# Covering a Greasy, Charged Groove: Designing a Binder for a DUF6165 Protein

The target is a DUF6165 family protein from an unclassified Rhizobium, and the binder is a 63-residue miniprotein. No one has measured any of these affinities: the structures and the binding outcomes alike are computed predictions.

Target sequence: MSEFVLVPVSIGELFDKISILEIKSERITDPEKLSNVRFELLKLRDLAEGLPQYRDEKLGQIYRRLKSVNEAIWDAENLVRQYNSDNPPDKTFIATAQETYKNNDHRAALKREINILFGSIIFEEKSHA

Starting binder sequence: GKFIGYDPEDDKYYGDSFEEAYENALNLVKEYFEPDEEYGIVILYSPFEDKYRVYVAEAELLQ

Computed backbone of the complex, before any changes:
Amino acid sequence: MSEFVLVPVSIGELFDKISILEIKSERITDPEKLSNVRFELLKLRDLAEGLPQYRDEKLGQIYRRLKSVNEAIWDAENLVRQYNSDNPPDKTFIATAQETYKNNDHRAALKREINILFGSIIFEEKSHA
Amino acid sequence: GKFIGYDPEDDKYYGDSFEEAYENALNLVKEYFEPDEEYGIVILYSPFEDKYRVYVAEAELLQ
Repeated sequence: MSEFVLVPVSIGELFDKISILEIKSERITDPEKLSNVRFELLKLRDLAEGLPQYRDEKLGQIYRRLKSVNEAIWDAENLVRQYNSDNPPDKTFIATAQETYKNNDHRAALKREINILFGSIIFEEKSHA
Repeated sequence: GKFIGYDPEDDKYYGDSFEEAYENALNLVKEYFEPDEEYGIVILYSPFEDKYRVYVAEAELLQ
């Protein structure tokens, strides 16, 4: 049986969700959706600001990388959506899909870095797939 | 060529897990491809929707 590492999932996931909501708030134009996004973002930022390491420079560095990775995923999703039966996939579609796979792996690693910074340990992983 | 892409209005083009998405992809293959046709499956996770998106296409389109 494999040894497991325990990580409080909520801290890395909290900042991942904050980064996702920040991106949505910067890109979405629908007023009703934007209002919902901003409300949730405010609530999660309030929670994050209460954390002891919130102002740690290392957290800021990891967070900026996490948001950048999520921005790349956002842009890749928009590009992939341009393909359909009349505009079939090409080399760009494949490269974009491969980049998204890499970015989701990178996103998971950055969430783990945040968990480690806050003294968090993930005790179960789905790496056996 | 055939290209079957993600459609948020129809469950068969996505899954809540990789396993569900893959099963849906295989069902799309059965629906749109003859037994002697070569195909490829692409499954992409979206953190913005928290869903796995399914794409199925002729193998030549995915080279």

The site poses a mixed chemical problem. Target helices offer greasy side chains, among them Ile20, Ile23, Ile73 and Trp74, but Lys24, Glu77, Arg81 and Arg107 put charges in their midst. Nearby, target residues Tyr83, Pro88, Pro89 and Phe93 form a patch rich in rings. A binder has to cover the greasy parts without leaving the charges unanswered. Each variant below changes the working design, meaning the best design so far.

## The Pro47 and Phe48 loop

Problem 1: Describe how a variant with p.Pro47Glu, p.Phe48Lys and p.Leu61Tyr is expected to bind the target, compared with the working design.

Solution: It is predicted to bind far more weakly, so the working design stays. In that design, binder Pro47 rests against target Ile73 and Arg107, Leu61 covers target Pro88 and Pro89, and Phe48 sits among target Ile20, Ile23, Lys24, Asn70, Ile73 and Trp74, with a backbone hydrogen bond to Lys24. The variant has no reliable placement, so its new contacts can't be read. One likely factor is Lys48, which brings a positive charge to a greasy pocket that already holds Lys24.

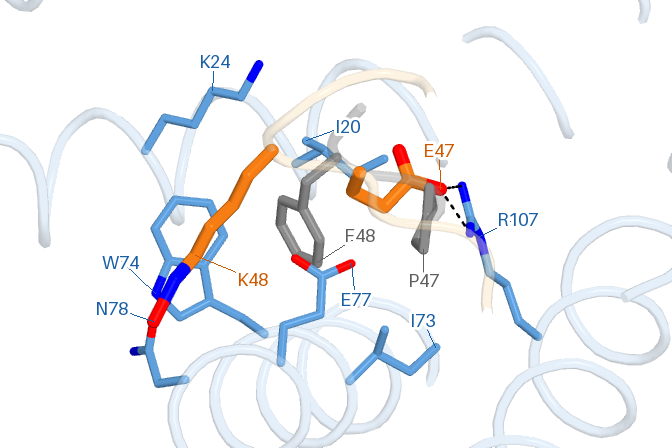
Close-up of p.Phe48Lys and p.Pro47Glu, old side chains gray, new ones orange, and target residues blue, including Ile20, Lys24, Ile73, Trp74 and Arg107. Throughout, dashed lines are the polar contacts of just the one model drawn; a bond that most other predictions lack is treated as absent in the text.

Problem 2: What would you expect p.Phe3Gln, p.Phe48Trp and p.Leu62Val together to do to the strength of binding, if anything?

Solution: Weaken it greatly, according to the prediction; the working design is kept. Binder Phe3 lies against target Tyr83, Asn84, Pro89 and Phe93, and Leu62 against target Pro89, Phe93 and Ile94. Gln3 would put a polar side chain on that ring-rich patch, which may contribute. Trp48 keeps an aromatic ring but is bulkier. The three replacements can't be separated, and the model is unsure where this variant sits.

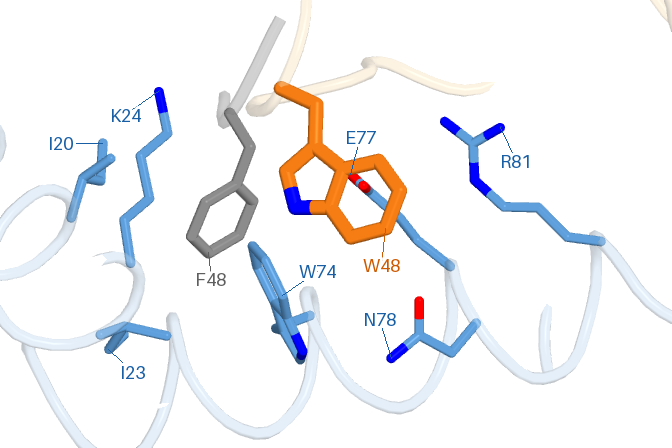
Close-up of p.Phe48Trp, the variant laid onto the earlier design's pose, with target residues including Ile20, Ile23, Lys24 and Trp74.

Problem 3: The replacements p.Val42Leu, p.Phe48Ile and p.Arg53Tyr: keep or toss, binding-wise?

Solution: Toss; binding is predicted to worsen by a large margin. Binder Val42, on strand 1, only grazes target Phe93 and Ala97. Arg53, on strand 2, forms a salt bridge with target Glu77, although it also lies near the like charge of target Arg81. Tyr53 can't form that salt bridge, a plausible part of the loss. Ile48 is greasy but not aromatic, and its share is unknown because the variant's pose is uncertain.

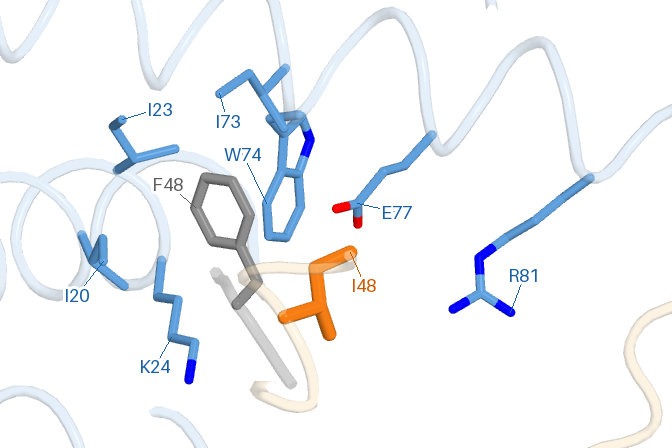
Close-up of p.Phe48Ile, the variant laid onto the earlier design's pose, with target residues including Ile20, Ile23, Lys24, Ile73 and Trp74.

Problem 4: If the p.Pro47Ala variant were made, would it lose grip on the target?

Solution: Yes, its grip is expected to loosen greatly, and the working design stands. This replacement comes alone, so the predicted loss belongs to position 47. Pro47 touches target Ile73 and Arg107; Ala47 is smaller and probably covers less of them. The model gives no dependable pose to confirm this.

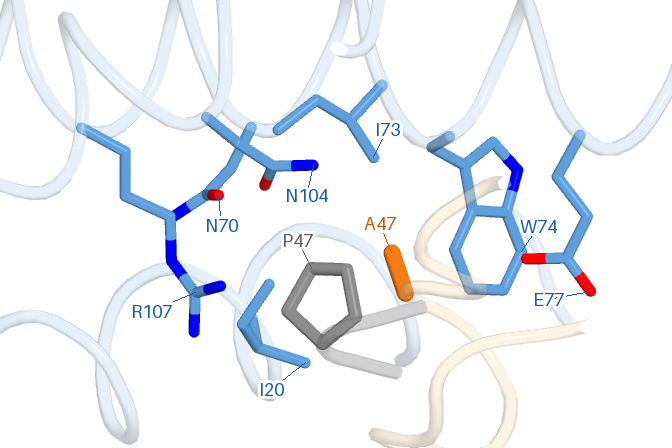
Close-up of p.Pro47Ala, with target residues including Ile20, Ile73, Trp74 and Arg107.

Problem 5: Assuming a variant with p.Tyr45Thr, p.Ser46His and p.Phe48Met were built, would it beat the working design at binding the target?

Solution: Probably not; it is predicted to fall far short, and it is set aside. On strand 1, binder Tyr45 makes a backbone hydrogen bond to target Asn104, while Ser46 hydrogen-bonds to target Glu77. Met48 is greasy but lacks the ring of Phe48, which may matter among these neighbours. With three changes and no trustworthy pose, the blame can't be divided.

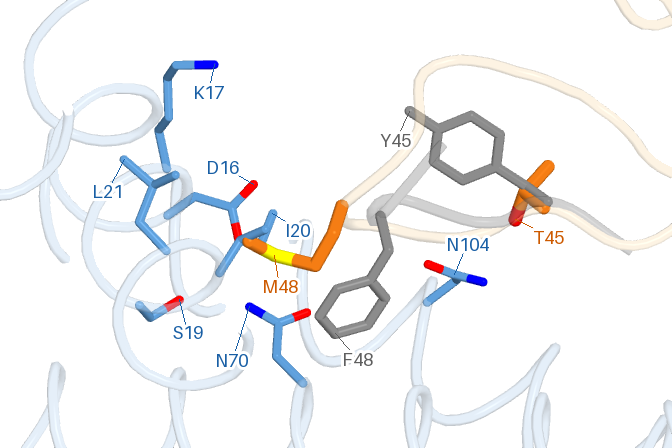
Close-up of p.Phe48Met and p.Tyr45Thr, the variant laid onto the earlier design's pose, with target residues including Ile20, Asn70 and Asn104.

## The rim and the loops beside it

Problem 6: What do p.Phe18Tyr, p.Glu49Asp and p.Gln63Asn do to binding?

Solution: Together they are predicted to strengthen it, and this variant becomes the working design. Binder Phe18, on helix 1, has no steady contact with the target before or after. Glu49 and Gln63 only brush target Arg81 and Lys91, and their replacements lose even that. Arg53 also gives up its packing against target Glu77, though not its salt bridge. The contacts don't explain the gain, and no single replacement can claim it.

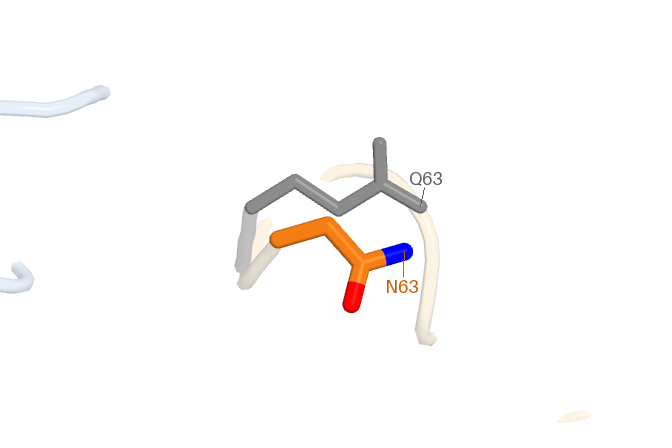
Close-up of p.Gln63Asn, with no target residue close enough to be drawn.

Problem 7: Describe how the p.Pro47Trp variant is expected to bind the target compared with the working design.

Solution: Far more weakly, by prediction, so it isn't carried forward. Pro47 now lies against target Ile20 as well as Ile73 and Arg107. Trp47 is much larger, and may simply be too big for the space. Since the smaller Ala47 is also predicted to fail, Pro47 appears to suit this spot closely, though the Trp47 pose is itself unsettled.

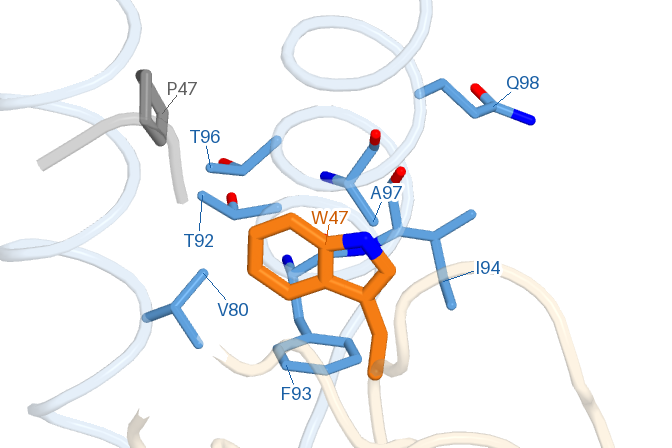
Close-up of p.Pro47Trp, the variant laid onto the earlier design's pose, with target residues including Val80, Phe93, Ile94 and Ala97.

Problem 8: What would you expect p.Phe3Trp, p.Tyr6Phe and p.Ile43Met to do to the strength of binding, if anything?

Solution: Probably weaken it, and the working design remains. Trp3 still meets target Tyr83, Asn84 and Pro89 and adds Pro88, but loses Phe93; binder Leu62 loses Phe93 too. Phe6 gains packing against target Arg81, and Met43 keeps the backbone hydrogen bond to target Tyr101. The reduced cover over Phe93 may explain the predicted loss, but the three replacements came together.

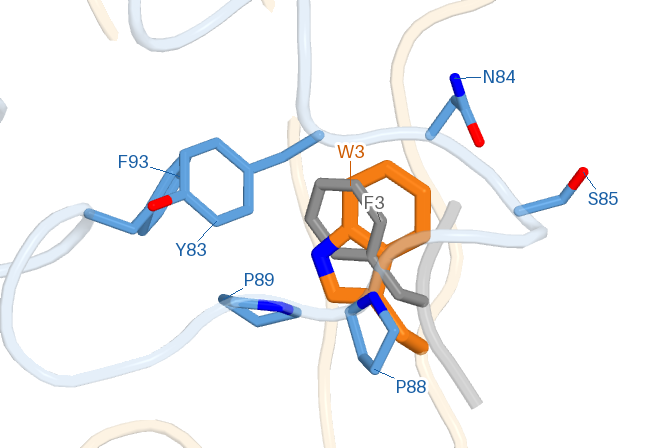
Close-up of p.Phe3Trp, with target residues including Tyr83, Asn84, Pro88, Pro89 and Phe93.

Problem 9: The replacements p.Phe3Leu, p.Phe48Leu and p.Leu62Lys: keep or toss, binding-wise?

Solution: Toss; the prediction is a large loss. Phe3 and Phe48 both give up their rings, and Leu62, which lies against target Phe93 and Ile94, becomes charged. Lys62 is likely to be a poor match for those greasy neighbours. No confident placement emerges, so the individual shares stay unknown.

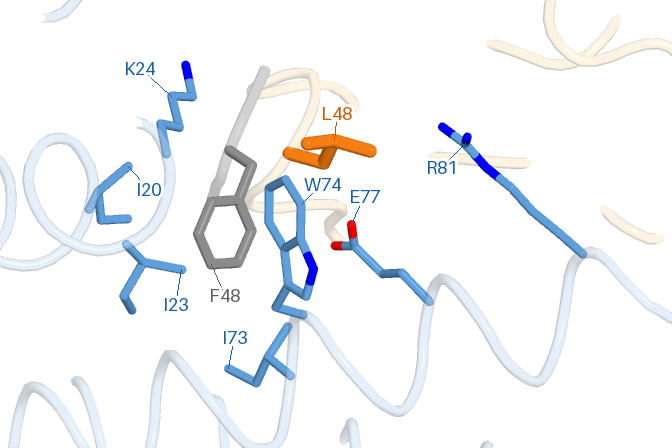
Close-up of p.Phe48Leu, the variant laid onto the earlier design's pose, with target residues including Ile20, Ile23, Lys24, Ile73 and Trp74.

Problem 10: If a variant with p.Tyr45Phe, p.Pro47Asn and p.Phe48Met were made, would it lose grip on the target?

Solution: Yes, its grip is predicted to loosen greatly, and the working design is retained. Asn47 puts a polar side chain where Pro47 meets target Ile20, Ile73 and Arg107, a likely handicap. Phe45 keeps an aromatic ring, yet the variant as a whole still fares badly. Its pose is too uncertain to show which contacts survive.

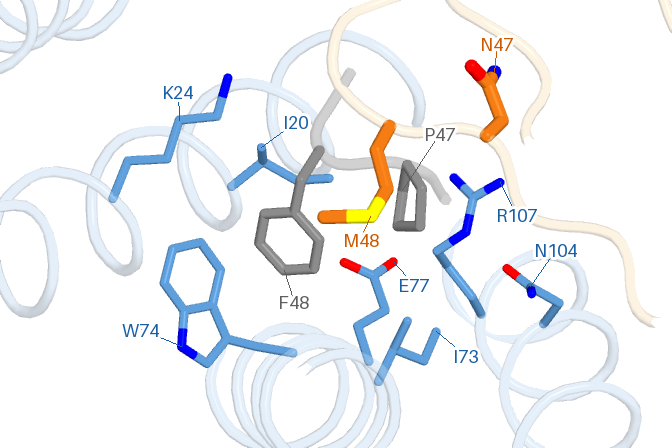
Close-up of p.Phe48Met and p.Pro47Asn, the variant laid onto the earlier design's pose, with target residues including Ile20, Ile73, Trp74 and Arg107.

## Strand 1 and the N-terminal loop

Problem 11: Assuming the p.Ile43Leu variant were built, would it beat the working design at binding the target?

Solution: Probably not; the two are predicted to be about even, and the working design is unchanged. Binder residue 43 reaches target Tyr101 through a backbone hydrogen bond, which both versions make. Leucine and isoleucine are also similar in size and greasiness, which fits the result.

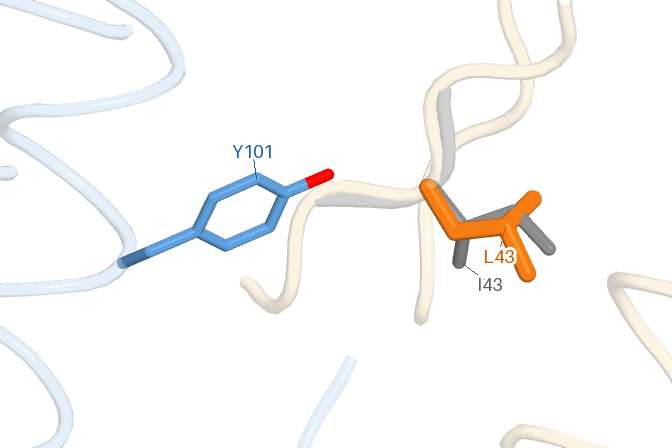
Close-up of p.Ile43Leu, with target residue Tyr101.

Problem 12: What does p.Gly5Pro do to binding?

Solution: It is predicted to strengthen binding, and the variant becomes the working design. Gly5 has no steady target contact, and Pro5 only skims target Tyr83. The larger changes are elsewhere: binder Pro8 now lies against target Arg81, and Leu44 against target Val80. Proline is stiffer than glycine, so it may steady the loop in a useful shape.

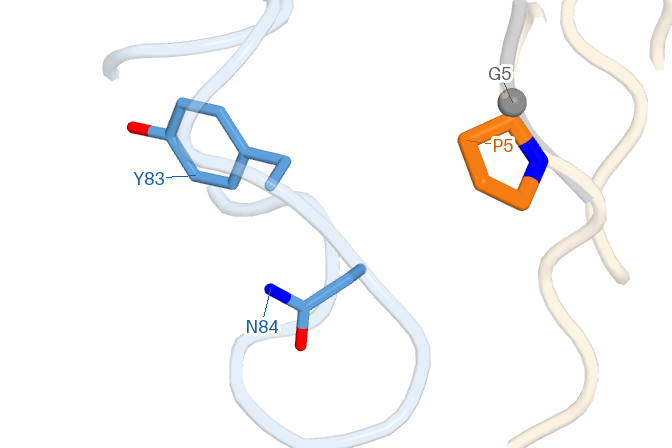
Close-up of p.Gly5Pro, with target residues Tyr83 and Asn84.

Problem 13: Describe how a variant with p.Phe3Leu, p.Leu61His and p.Leu62Met is expected to bind the target compared with the working design.

Solution: Much more weakly, by prediction, so it is dropped. Leu3 gains a backbone hydrogen bond to target Ser85 but loses Phe93. His61 and Met62 each add target Pro89, while Met62 loses Ile94. Binder Ala57 gains Pro89, and Pro8 loses Arg81. Leu3 has no ring to set against Phe93, which may weigh more than the gains, but the replacements aren't separated.

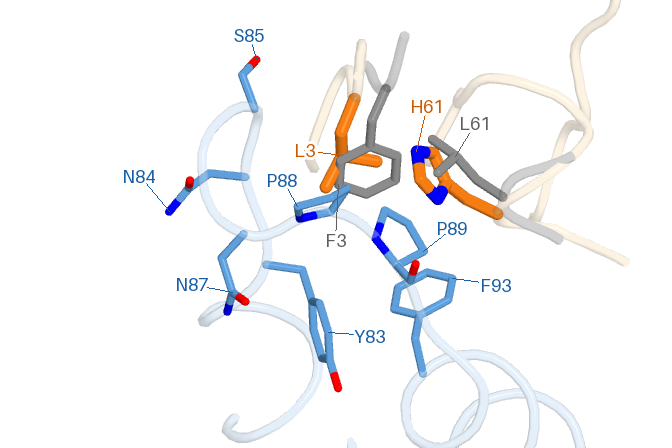
Close-up of p.Phe3Leu and p.Leu61His, with target residues including Tyr83, Ser85, Pro88, Pro89 and Phe93.

Problem 14: What would you expect p.Gly40Asn, p.Asp50Glu and p.Glu58Asp to do to the strength of binding, if anything?

Solution: Probably nothing much, and the working design is kept. None of the three original residues steadily touches the target. Glu50 comes near the like charge of target Glu13. Pro47 regains target Ile20, while Pro8 loses Arg81 and Leu44 loses Val80. These mixed shifts may roughly cancel.

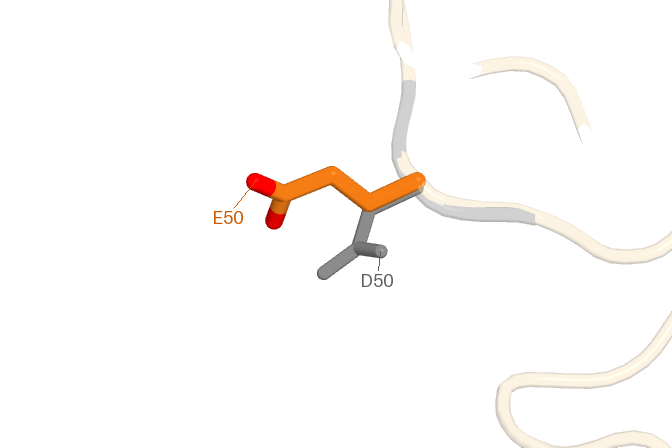
Close-up of p.Asp50Glu, with no target residue close enough to be drawn.

Problem 15: The replacement p.Tyr6Glu: keep or toss, binding-wise?

Solution: Toss; binding is predicted to worsen greatly. In the working design, binder Tyr6 packs against target Arg81. Glu6 has the opposite charge to Arg81, yet the model shows no salt bridge, only a passing touch on target Ser85. Pro8 loses Arg81 as well. The lost aromatic cover over Arg81 is a plausible cause.

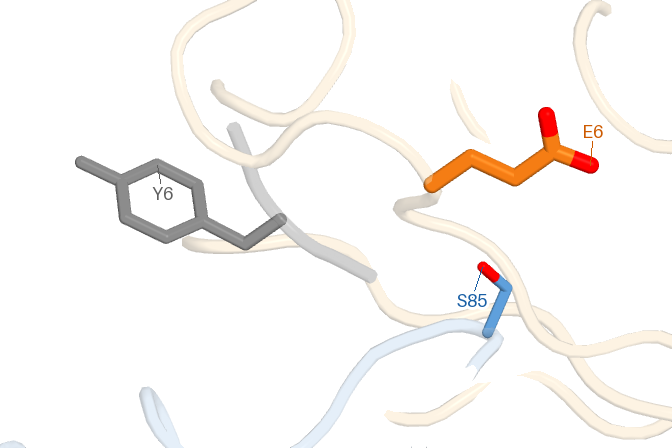
Close-up of p.Tyr6Glu, the old binder laid onto the new pose, with target residue Ser85.

Problem 16: If the p.Asp10Ser variant were made, would it lose grip on the target?

Solution: No, its grip is predicted to stay about the same, and the working design carries on. Neither Asp10 nor Ser10, in a binder loop, has a steady target contact. Removing a charge there probably matters little because nothing on the target depends on it.

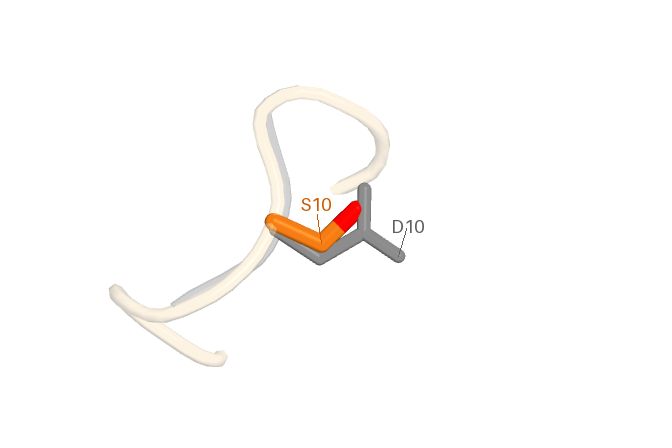
Close-up of p.Asp10Ser, with no target residue close enough to be drawn.

Problem 17: Assuming the p.Phe3Trp variant were built, would it beat the working design at binding the target?

Solution: Probably not; it is predicted to fall far short, and it isn't adopted. Here the replacement stands alone. Trp3 gains target Pro88 but loses Phe93. Elsewhere, Pro47 gains Ile20, Pro8 loses Arg81 and Leu61 loses Pro88. The larger Trp ring probably fits this patch less well than Phe.

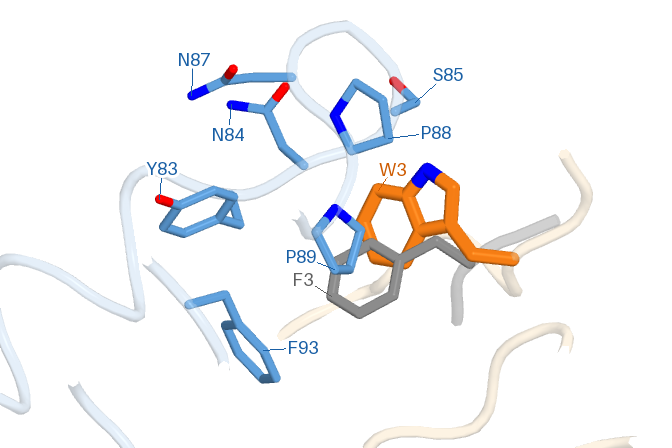
Close-up of p.Phe3Trp, with target residues including Tyr83, Asn84, Pro88, Pro89 and Phe93.

## Strand 1 against the far helix

Problem 18: What do p.Tyr6Asp, p.Leu44Ser and p.Phe48Trp do to binding?

Solution: They are predicted to weaken it severely, so the working design holds. Binder Leu44 covers target Val80, Ala97, Thr100 and Tyr101, and Ser44 is both smaller and more polar, a likely cost. Asp6 also removes the ring that lies on target Arg81. The pose is unreliable, and the three effects remain tangled.

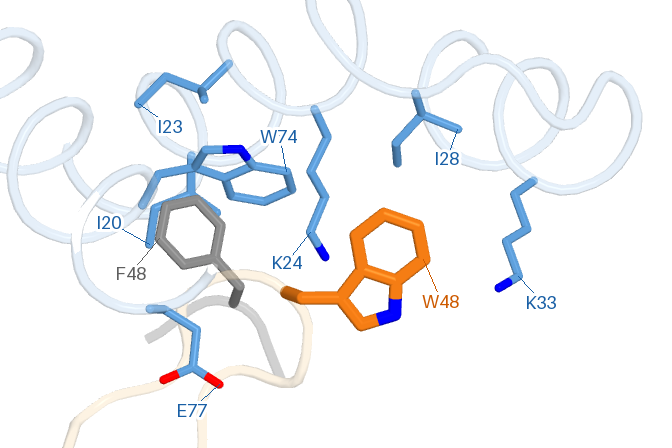
Close-up of p.Phe48Trp, with target residues including Ile20, Ile23, Lys24 and Trp74.

Problem 19: Describe how the p.Tyr45Asp variant is expected to bind the target compared with the working design.

Solution: Far more weakly, by prediction, and the working design stays. Asp45 keeps the backbone hydrogen bond to target Asn104 and gains a salt bridge with target Arg107. Yet the whole pose shifts: binder Phe3 leaves Tyr83, Asn84 and Phe93 for target Asp90, Lys91 and Ile94. The new salt bridge probably doesn't repay that displacement.

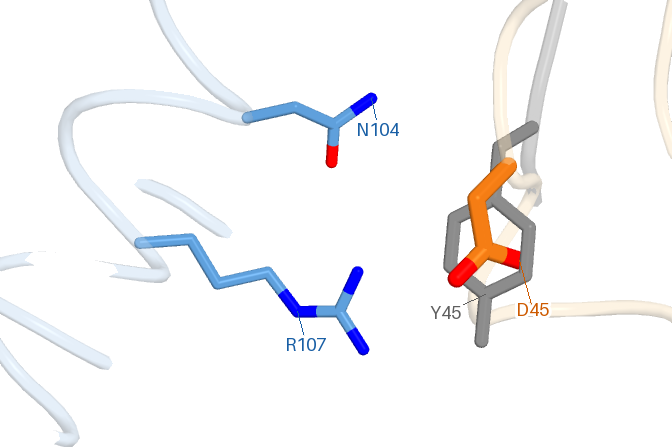
Close-up of p.Tyr45Asp, with target residues Asn104 and Arg107.

## What this target wants from a binder

The best design overall is the starting binder with p.Phe18Tyr, p.Glu49Asp, p.Gln63Asn and p.Gly5Pro. It is predicted to bind far better than the start.

Final binder sequence: GKFIPYDPEDDKYYGDSYEEAYENALNLVKEYFEPDEEYGIVILYSPFDDKYRVYVAEAELLN

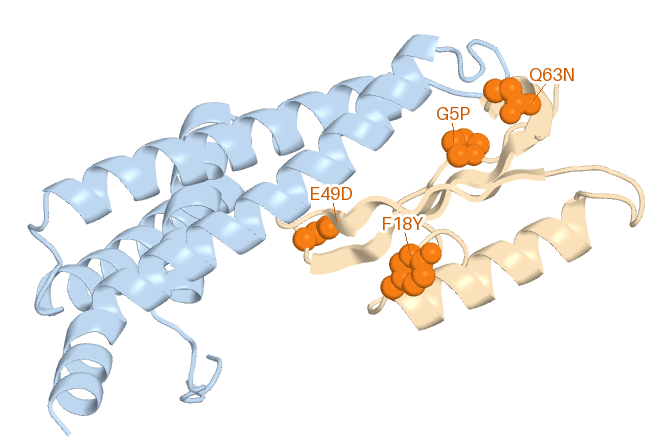
The whole final complex, target pale blue and binder pale orange, with the side chains that differ from the start as orange spheres.

The predictions favor a proline at binder position 47, where Ala and Trp each fail alone, and a phenylalanine at position 3, where Trp alone costs much and Leu or Gln appears only in losing combinations. Tyr6 should keep its aromatic ring over target Arg81, since Glu alone is costly. Tyr45 also looks worth keeping: Asp there is predicted to displace the binder despite its new salt bridge.

Other lessons are less certain. Phe48 fills the greasy pocket around target Ile20, Ile73 and Trp74, and every variant that replaces it is predicted to do far worse, but always alongside other changes. The same doubt covers keeping Leu44, Leu61 and Leu62 greasy, Arg53 paired with target Glu77, and Ser46 in place.

Position 43 tolerates Leu, and position 10 tolerates Ser. Pro5 is the one gain tied to a single replacement; the rim changes helped as a group, for reasons the contacts don't show. What to avoid, then, is placing charged or polar side chains on the greasy patches, or assuming that a bigger ring or an extra salt bridge will pay for a disturbed fit.